# A helical minibinder against a conserved domain protein from Methylocaldum marinum

The target is a conserved domain protein from Methylocaldum marinum, and the sequence used here may represent one domain of it. Its binding site is an elongated, mostly helical surface that mixes hydrophobic and charged side chains.

Target sequence: MIVFFAVFLLAGCSSKEKTTLKEALLAKFKDDSDLKDYKLDPETIADCVVSEIGNALPGFAGDPRRDQYFEAYTRFVNAKSPADAEKAVADYQHLFGSIKEARHAALSVTDHVMTCMGKGVAMAGDDKAEGN

Starting binder, 87 residues: KKKKKKLRIFFEKKLLKLRMKYKKAKFELELLKYILKILKNNNDDDDDNDDEIRELKSEIAQLKKEMASLEKKMKKIKKELDDLDDD

The binder lays its first helix along this site. Its N-terminal end lies near target G125 and K128, and its middle covers target Y38, M114 and M117, beside the acidic D32, D34 and D37. Further along, it reaches target L107, R103 and the stretch from P82 to E86.

All structures and binding outcomes here are computed predictions, with no measured affinities behind them. Each candidate carries two substitutions in the binder and is compared with the parent, the best design up to that point.

## The middle of the binding helix

The first candidate combines K17→E with D44→N, and predicted binding is unchanged. Glutamate rests against target M114 as lysine does, suggesting that this contact uses the side chain's carbon stem more than its charge. Position 44 lies in a loop with no stable target contact. A salt bridge from binder E55, in the second helix, to target K100 disappears without apparent cost. The starting design remains the parent.

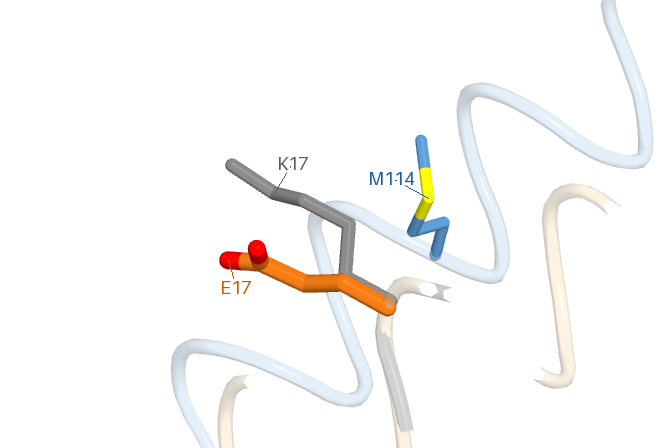
K17→E beside target M114, with the old side chain in gray, the new one in orange and target residues in blue. Each close-up shows one of several predicted models, with close polar atoms joined by dashes; the text goes by what most predictions agree on, which may be fewer bonds.

The pairing of E12→L and K21→Y is predicted to be neutral. Leucine keeps the packing and backbone hydrogen bond with target Y38 but cannot make glutamate's side-chain hydrogen bond. Tyrosine lies against target M114, which K21 only grazes. These changes may offset each other, or both may be minor.

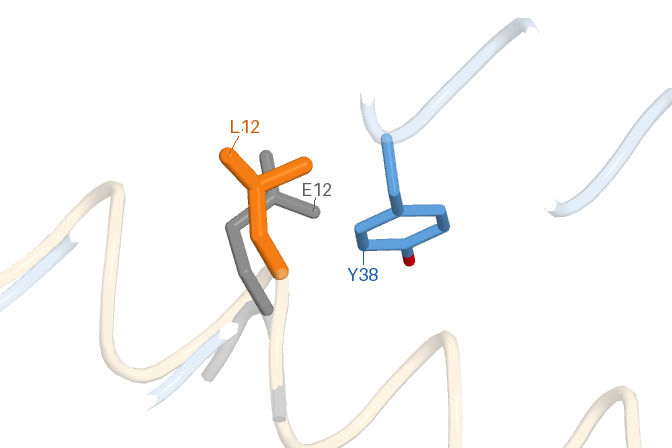
E12→L beside target Y38.

With L16→Y and E55→L, the binder is far less likely to bind, by the model, and no reliable complex emerges. In the parent, L16 sits against target Y38 and M117, where a large aromatic ring may not fit. Since the E55 salt bridge has already proved dispensable in the model, position 16 is the likelier cause.

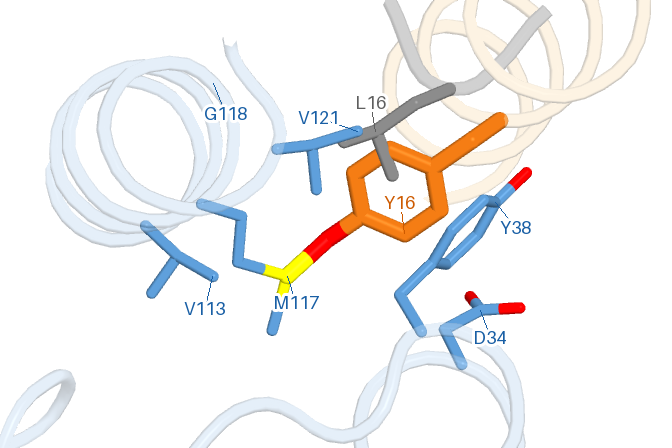
L16→Y among target D34, Y38, V113, M117, G118 and V121.

## The patch around target L107 and R103

Introducing F27→N and I35→T is expected to reduce affinity sharply. F27 covers target A85 and L107, whereas asparagine only brushes L107 and T110. I35 lies against target E86 and R103, whereas threonine makes no lasting contact. Shorter, more polar side chains at both positions probably leave too little of this patch covered.

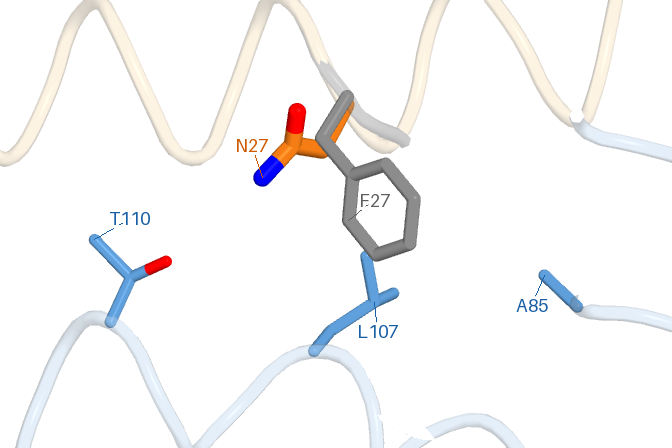
F27→N near target A85, L107 and T110.

The candidate carrying E28→T and L31→V scores below the parent. Threonine hardly reaches target L107, and valine retains target P82 and E86 but loses R103. The neighbors loosen too: binder F27 loses its packing with target L107, and binder I35 with target R103. Both new residues are short and β-branched, which may limit their reach and suit the helix less well.

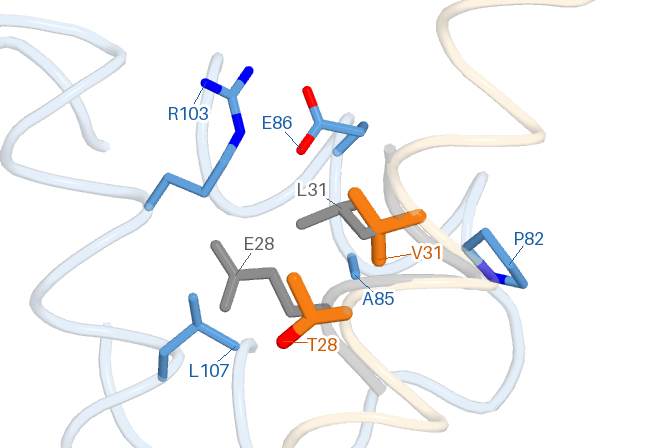
L31→V and E28→T near target P82, A85, E86, R103 and L107.

Together, E12→D and E28→R are predicted to be strongly deleterious. Aspartate keeps only the backbone hydrogen bond to target Y38. Arginine still touches target L107, but binder K24 loses its contact with that residue, and binder L31 comes away from target E86 and R103. Reversing the charge at 28, in the region of target R103, may unsettle this patch, although the shorter acid at 12 could also contribute.

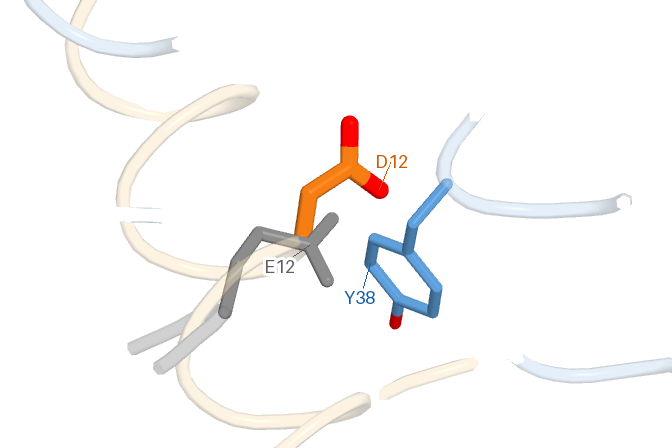
E12→D beside target Y38.

## The surface between target Y38 and V121

Predicted binding is reduced by K13→Y with L16→I. Tyrosine contacts target G118 in place of V121. Isoleucine keeps target Y38 and M117 and adds V121, but the hydrogen bonds to Y38 from binder positions 12 and 16 are lost. The new side chains may seat the helix differently, with too little gain in packing to compensate.

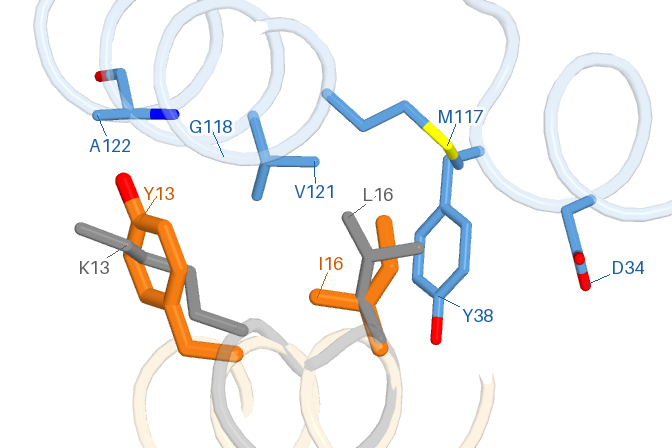
L16→I and K13→Y near target Y38, M117, G118 and V121.

A candidate with L16→V and E80→D is less likely to bind, by the model. Valine still nestles against target Y38 and M117, but the backbone hydrogen bonds from binder positions 12 and 16 to Y38 disappear. Position 80, in the second helix, has no stable target contact in either form. The smaller residue at 16 is therefore the likelier cause, at least with these neighbors.

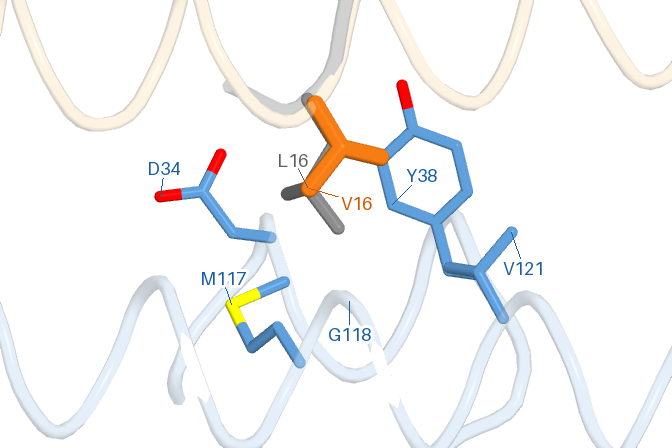
L16→V among target D34, Y38, M117, G118 and V121.

Combining K13→I with L16→V is expected to enhance affinity. Isoleucine covers target A122 as well as V121, placing a fully nonpolar side chain on a nonpolar surface. Valine keeps target Y38 and M117, while binder R19 gains packing with target Y38 and binder K21 with target M114. The hydrogen bonds to Y38 are lost again, so they are evidently not essential. Comparison with the previous candidate points to I13, alone or in cooperation with V16, as the source of the gain. This design becomes the parent.

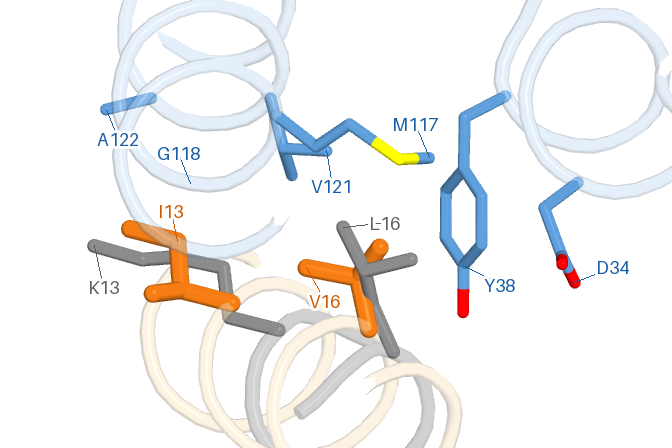
L16→V and K13→I near target Y38, M117, V121 and A122.

## Contacts along the length of the helix

The substitutions K21→F and Y34→Q are predicted to be severely deleterious, and the model finds no dependable binding arrangement. In the parent, K21 touches target M114, and binder Y34 spreads across target P82, A83 and E86. An aromatic residue at 21 was tolerated earlier, so suspicion falls mainly on position 34. Aromatic rings stack well against proline, and glutamine offers no comparable surface.

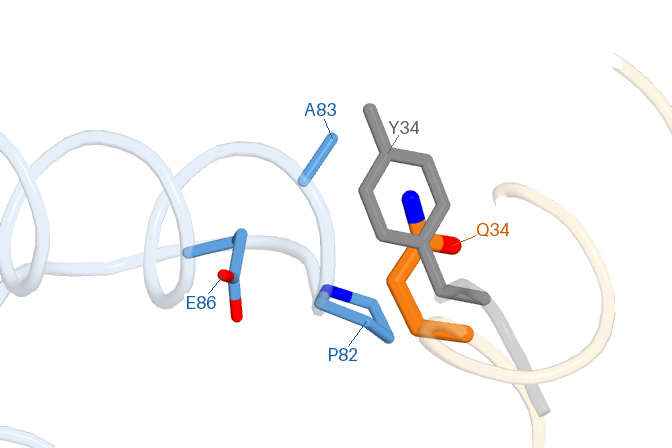
Y34→Q near target P82, A83 and E86.

For I9→T with L31→M, predicted binding is unchanged. Threonine lightly touches target V121, A122 and G125, where isoleucine rests on G125. Methionine gives up target P82 and E86 but holds R103. Valine at 31 showed the opposite pattern in a poorer candidate, hinting that reaching R103 matters more.

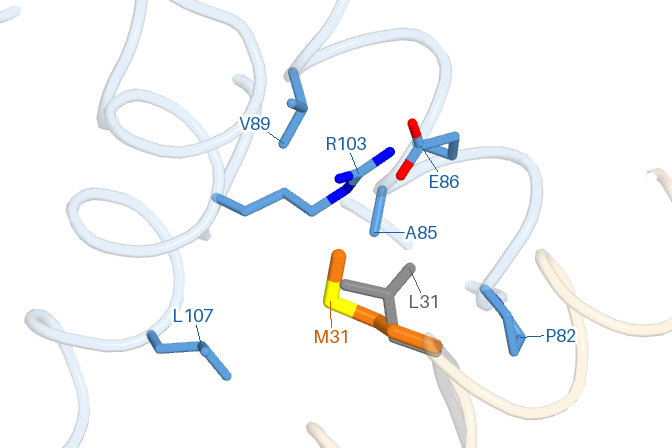
L31→M near target P82, E86, R103 and L107.

The candidate with E12→R and K24→R scores below the parent. R24 reproduces lysine's packing with target L107, T110 and D111, including the salt bridge to D111. R12 settles against target Y38, which E12 only skims in this parent. However, binder R19 loses target Y38 and its salt bridge to target D37, and binder L31 loses target P82. The arginine at 12 may compete with R19, though neither substitution is tested alone.

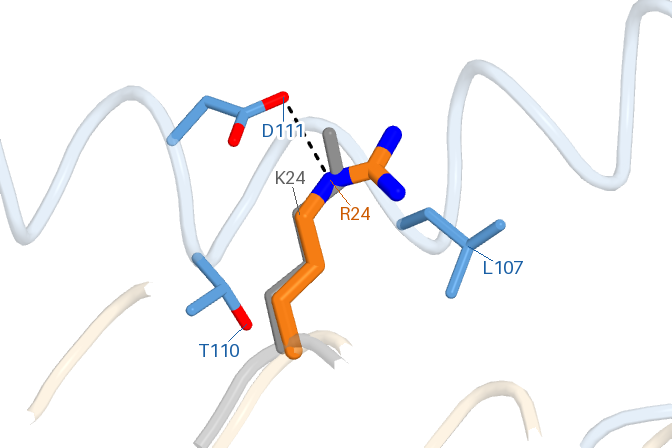
K24→R beside target L107, T110 and D111.

Making I9→G and V16→E is expected to reduce affinity drastically, and no credible complex is predicted. Glycine removes the side chain lying on target G125 and tends to destabilize helices. Glutamate puts a charge where valine meets target Y38 and M117, close to the acidic target D34. Either change could be damaging.

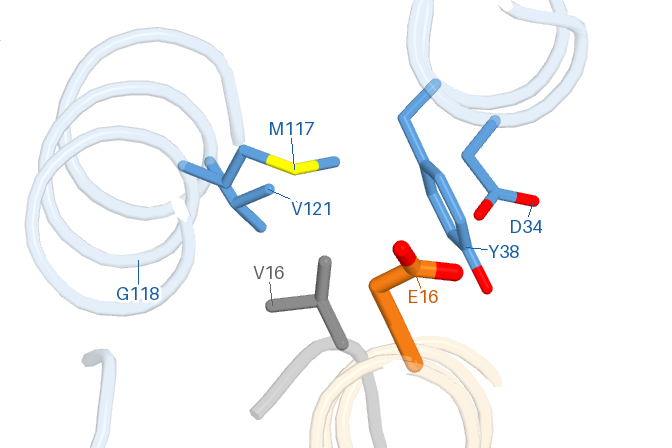
V16→E among target D34, Y38, M117, G118 and V121.

F27→K together with I35→V is predicted to be neutral. Lysine trades the ring's packing on target A85 and L107 for a hydrogen bond to target T110. Valine preserves the contacts with target E86 and R103. Position 27 thus need not be aromatic. The earlier loss with asparagine and threonine may reflect insufficient reach at 27, polarity at 35, or both.

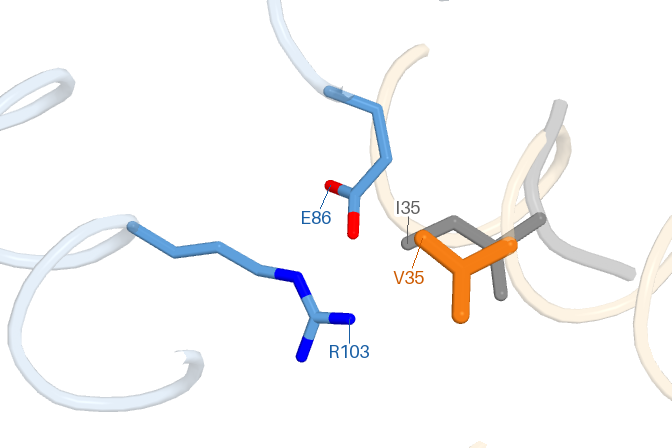
I35→V beside target E86 and R103.

With I9→V and K23→Y, predicted binding is greatly reduced. Valine maintains the contact with target G125. Tyrosine, however, replaces lysine's salt bridges to target D32 and D34 with a hydrogen bond to D34. Binder R19 also loses its packing with target Y38, and binder M20 with target D34. Removing a positive charge from this acidic cluster is the more plausible explanation.

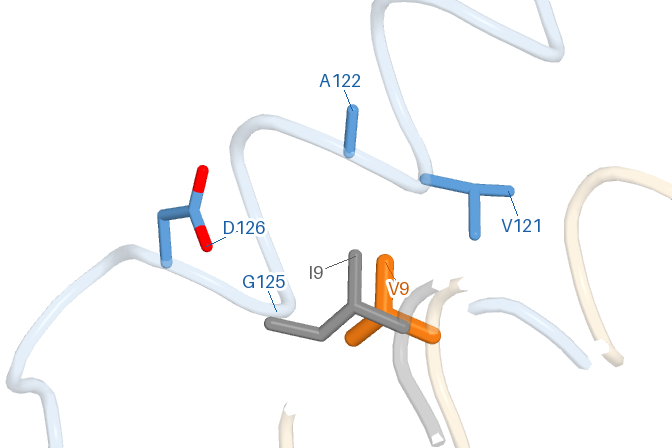
I9→V near target V121, A122, G125 and D126.

## The N-terminal end and the surroundings of target Y38

The combination of K5→Q and I9→T is predicted to be beneficial. In the parent, K5 makes only glancing contact with target K128, A129 and E130. Glutamine lies against K128 and A129, and threonine keeps the contact with target G125. Binder K2 now reaches target A129 and forms a salt bridge with target E130. Removing a positive charge beside K128 may let this end of the helix settle closer. I9→T appeared earlier in a neutral pair, which suggests a role for Q5 without isolating it. Both substitutions pass into the new parent.

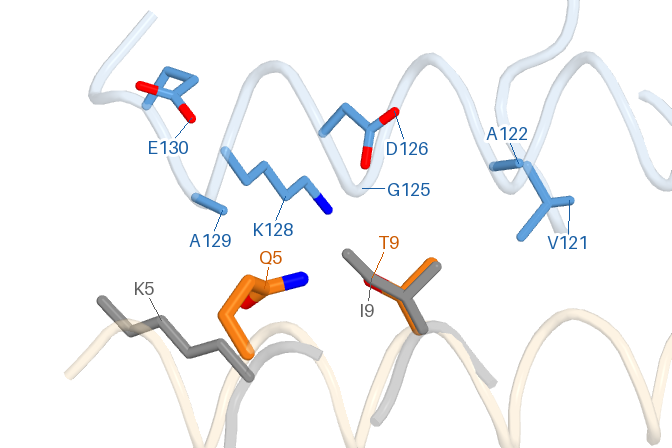
K5→Q and I9→T near target G125, K128, A129 and E130.

A candidate bearing L15→E and L31→M scores about level with the parent. Glutamate hydrogen-bonds to target Y38, which L15 scarcely contacts, and binder R19 also gains a hydrogen bond to Y38. Methionine again keeps only target R103. The added bonds bring no net predicted gain, perhaps because they replace equally good bonds to water.

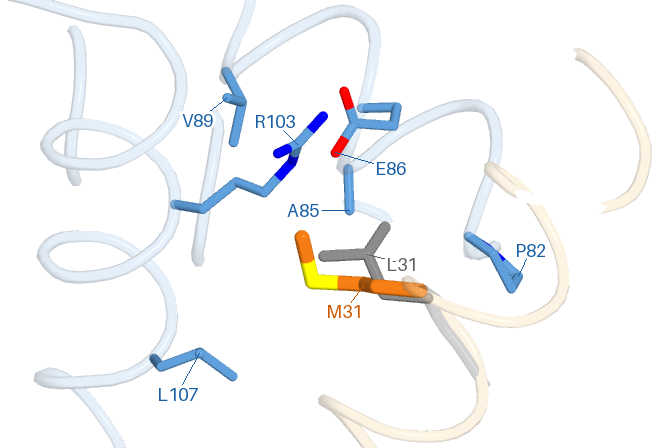
L31→M among target P82, A85, E86, V89, R103 and L107.

Pairing E12→L with M20→L is expected to reduce affinity. L12 lies against target Y38. L20 keeps target M114 and M117 and adds T110 and V113, but leaves target D34. Meanwhile, binder R8 comes close to the like-charged target K128, and binder K2 loses target A129 and E130. E12→L was tolerated before, so branched leucine at 20 may be shifting the helix in a way that flexible methionine avoids.

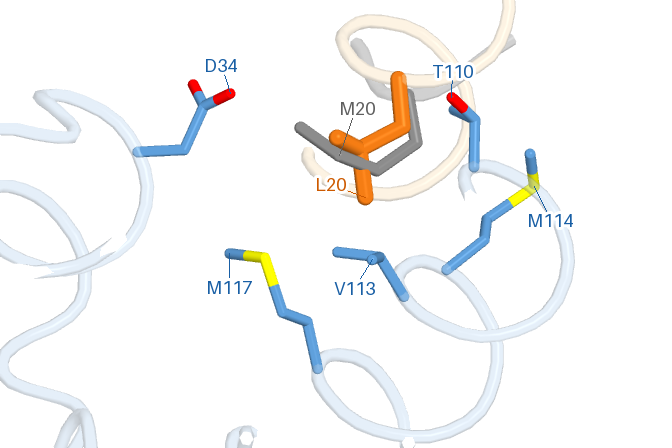
M20→L among target D34, T110, V113, M114 and M117.

Predicted binding is unchanged by E12→L with L15→E. Leucine, like glutamate, only brushes target Y38 and V121. E15 both hydrogen-bonds to target Y38 and lies against it, and binder R19 gains a hydrogen bond there, while binder K2 loses its salt bridge to target E130. This second neutral result with L12 strengthens the case that M20→L caused the preceding decline. The parent is retained.

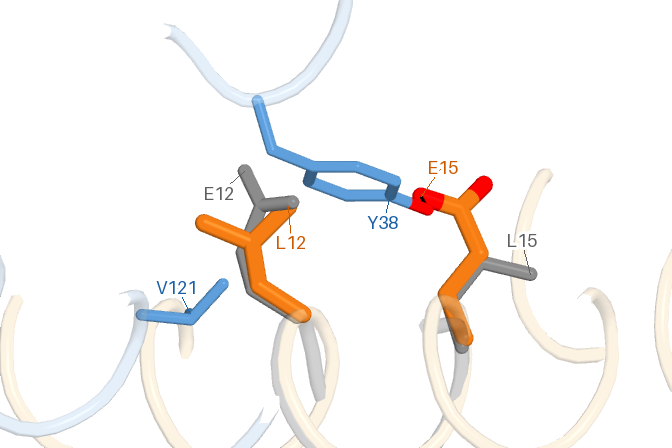
E12→L and L15→E near target Y38 and V121.

## What the target favors

The best design carries K5→Q, I9→T, K13→I and L16→V. It scores above the starting binder, and its interface is predicted with confidence.

Final binder: KKKKQKLRTFFEIKLVKLRMKYKKAKFELELLKYILKILKNNNDDDDDNDDEIRELKSEIAQLKKEMASLEKKMKKIKKELDDLDDD

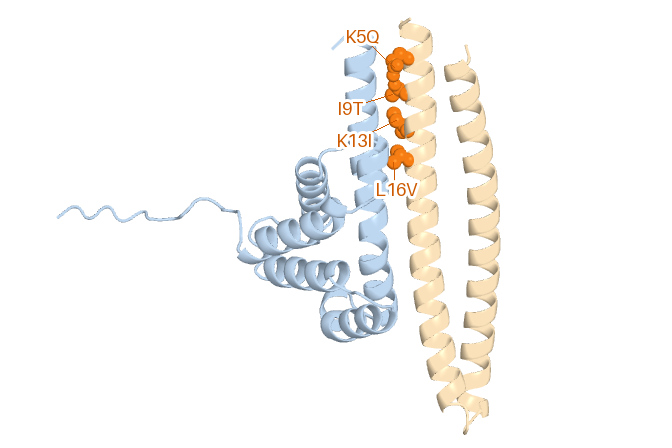
The final complex, with the target in pale blue, the binder in pale orange and the side chains that differ from the start as orange spheres.

The predictions favor one long helix whose chemistry follows the target surface, although the paired substitutions make each positional preference an inference. At the center, they favor isoleucine at binder position 13 over target V121 and A122, and methionine at 20 against target M114 and M117. Position 16 suits a compact aliphatic residue against target Y38 and M117, with valine favored only alongside I13.

Positive side chains flank this core. Binder R19 and K23 meet the cluster of target D32, D34 and D37, while binder K24 pairs with target D111. At the N-terminal end, the model prefers uncharged Q5 and T9, with binder K2 reaching target E130.

At the other end, the predictions favor binder Y34 over target P82, leucine or methionine at 31 reaching target R103, and isoleucine or valine at 35. Position 27 accepts phenylalanine or lysine, and E28 is best retained beside target L107. Positions 15 and 17 appear more permissive, and extra hydrogen bonds to target Y38 bring no clear predicted benefit.

The changes to avoid, by the model, are a bulky or charged residue at 16, glycine at 9, aspartate or arginine at 12, and loss of the positive charge at 23 or the ring at 34. Short polar or β-branched replacements at 27, 28 and 31 also appear in poorer candidates, probably because they leave the patch around target L107 and R103 less well covered.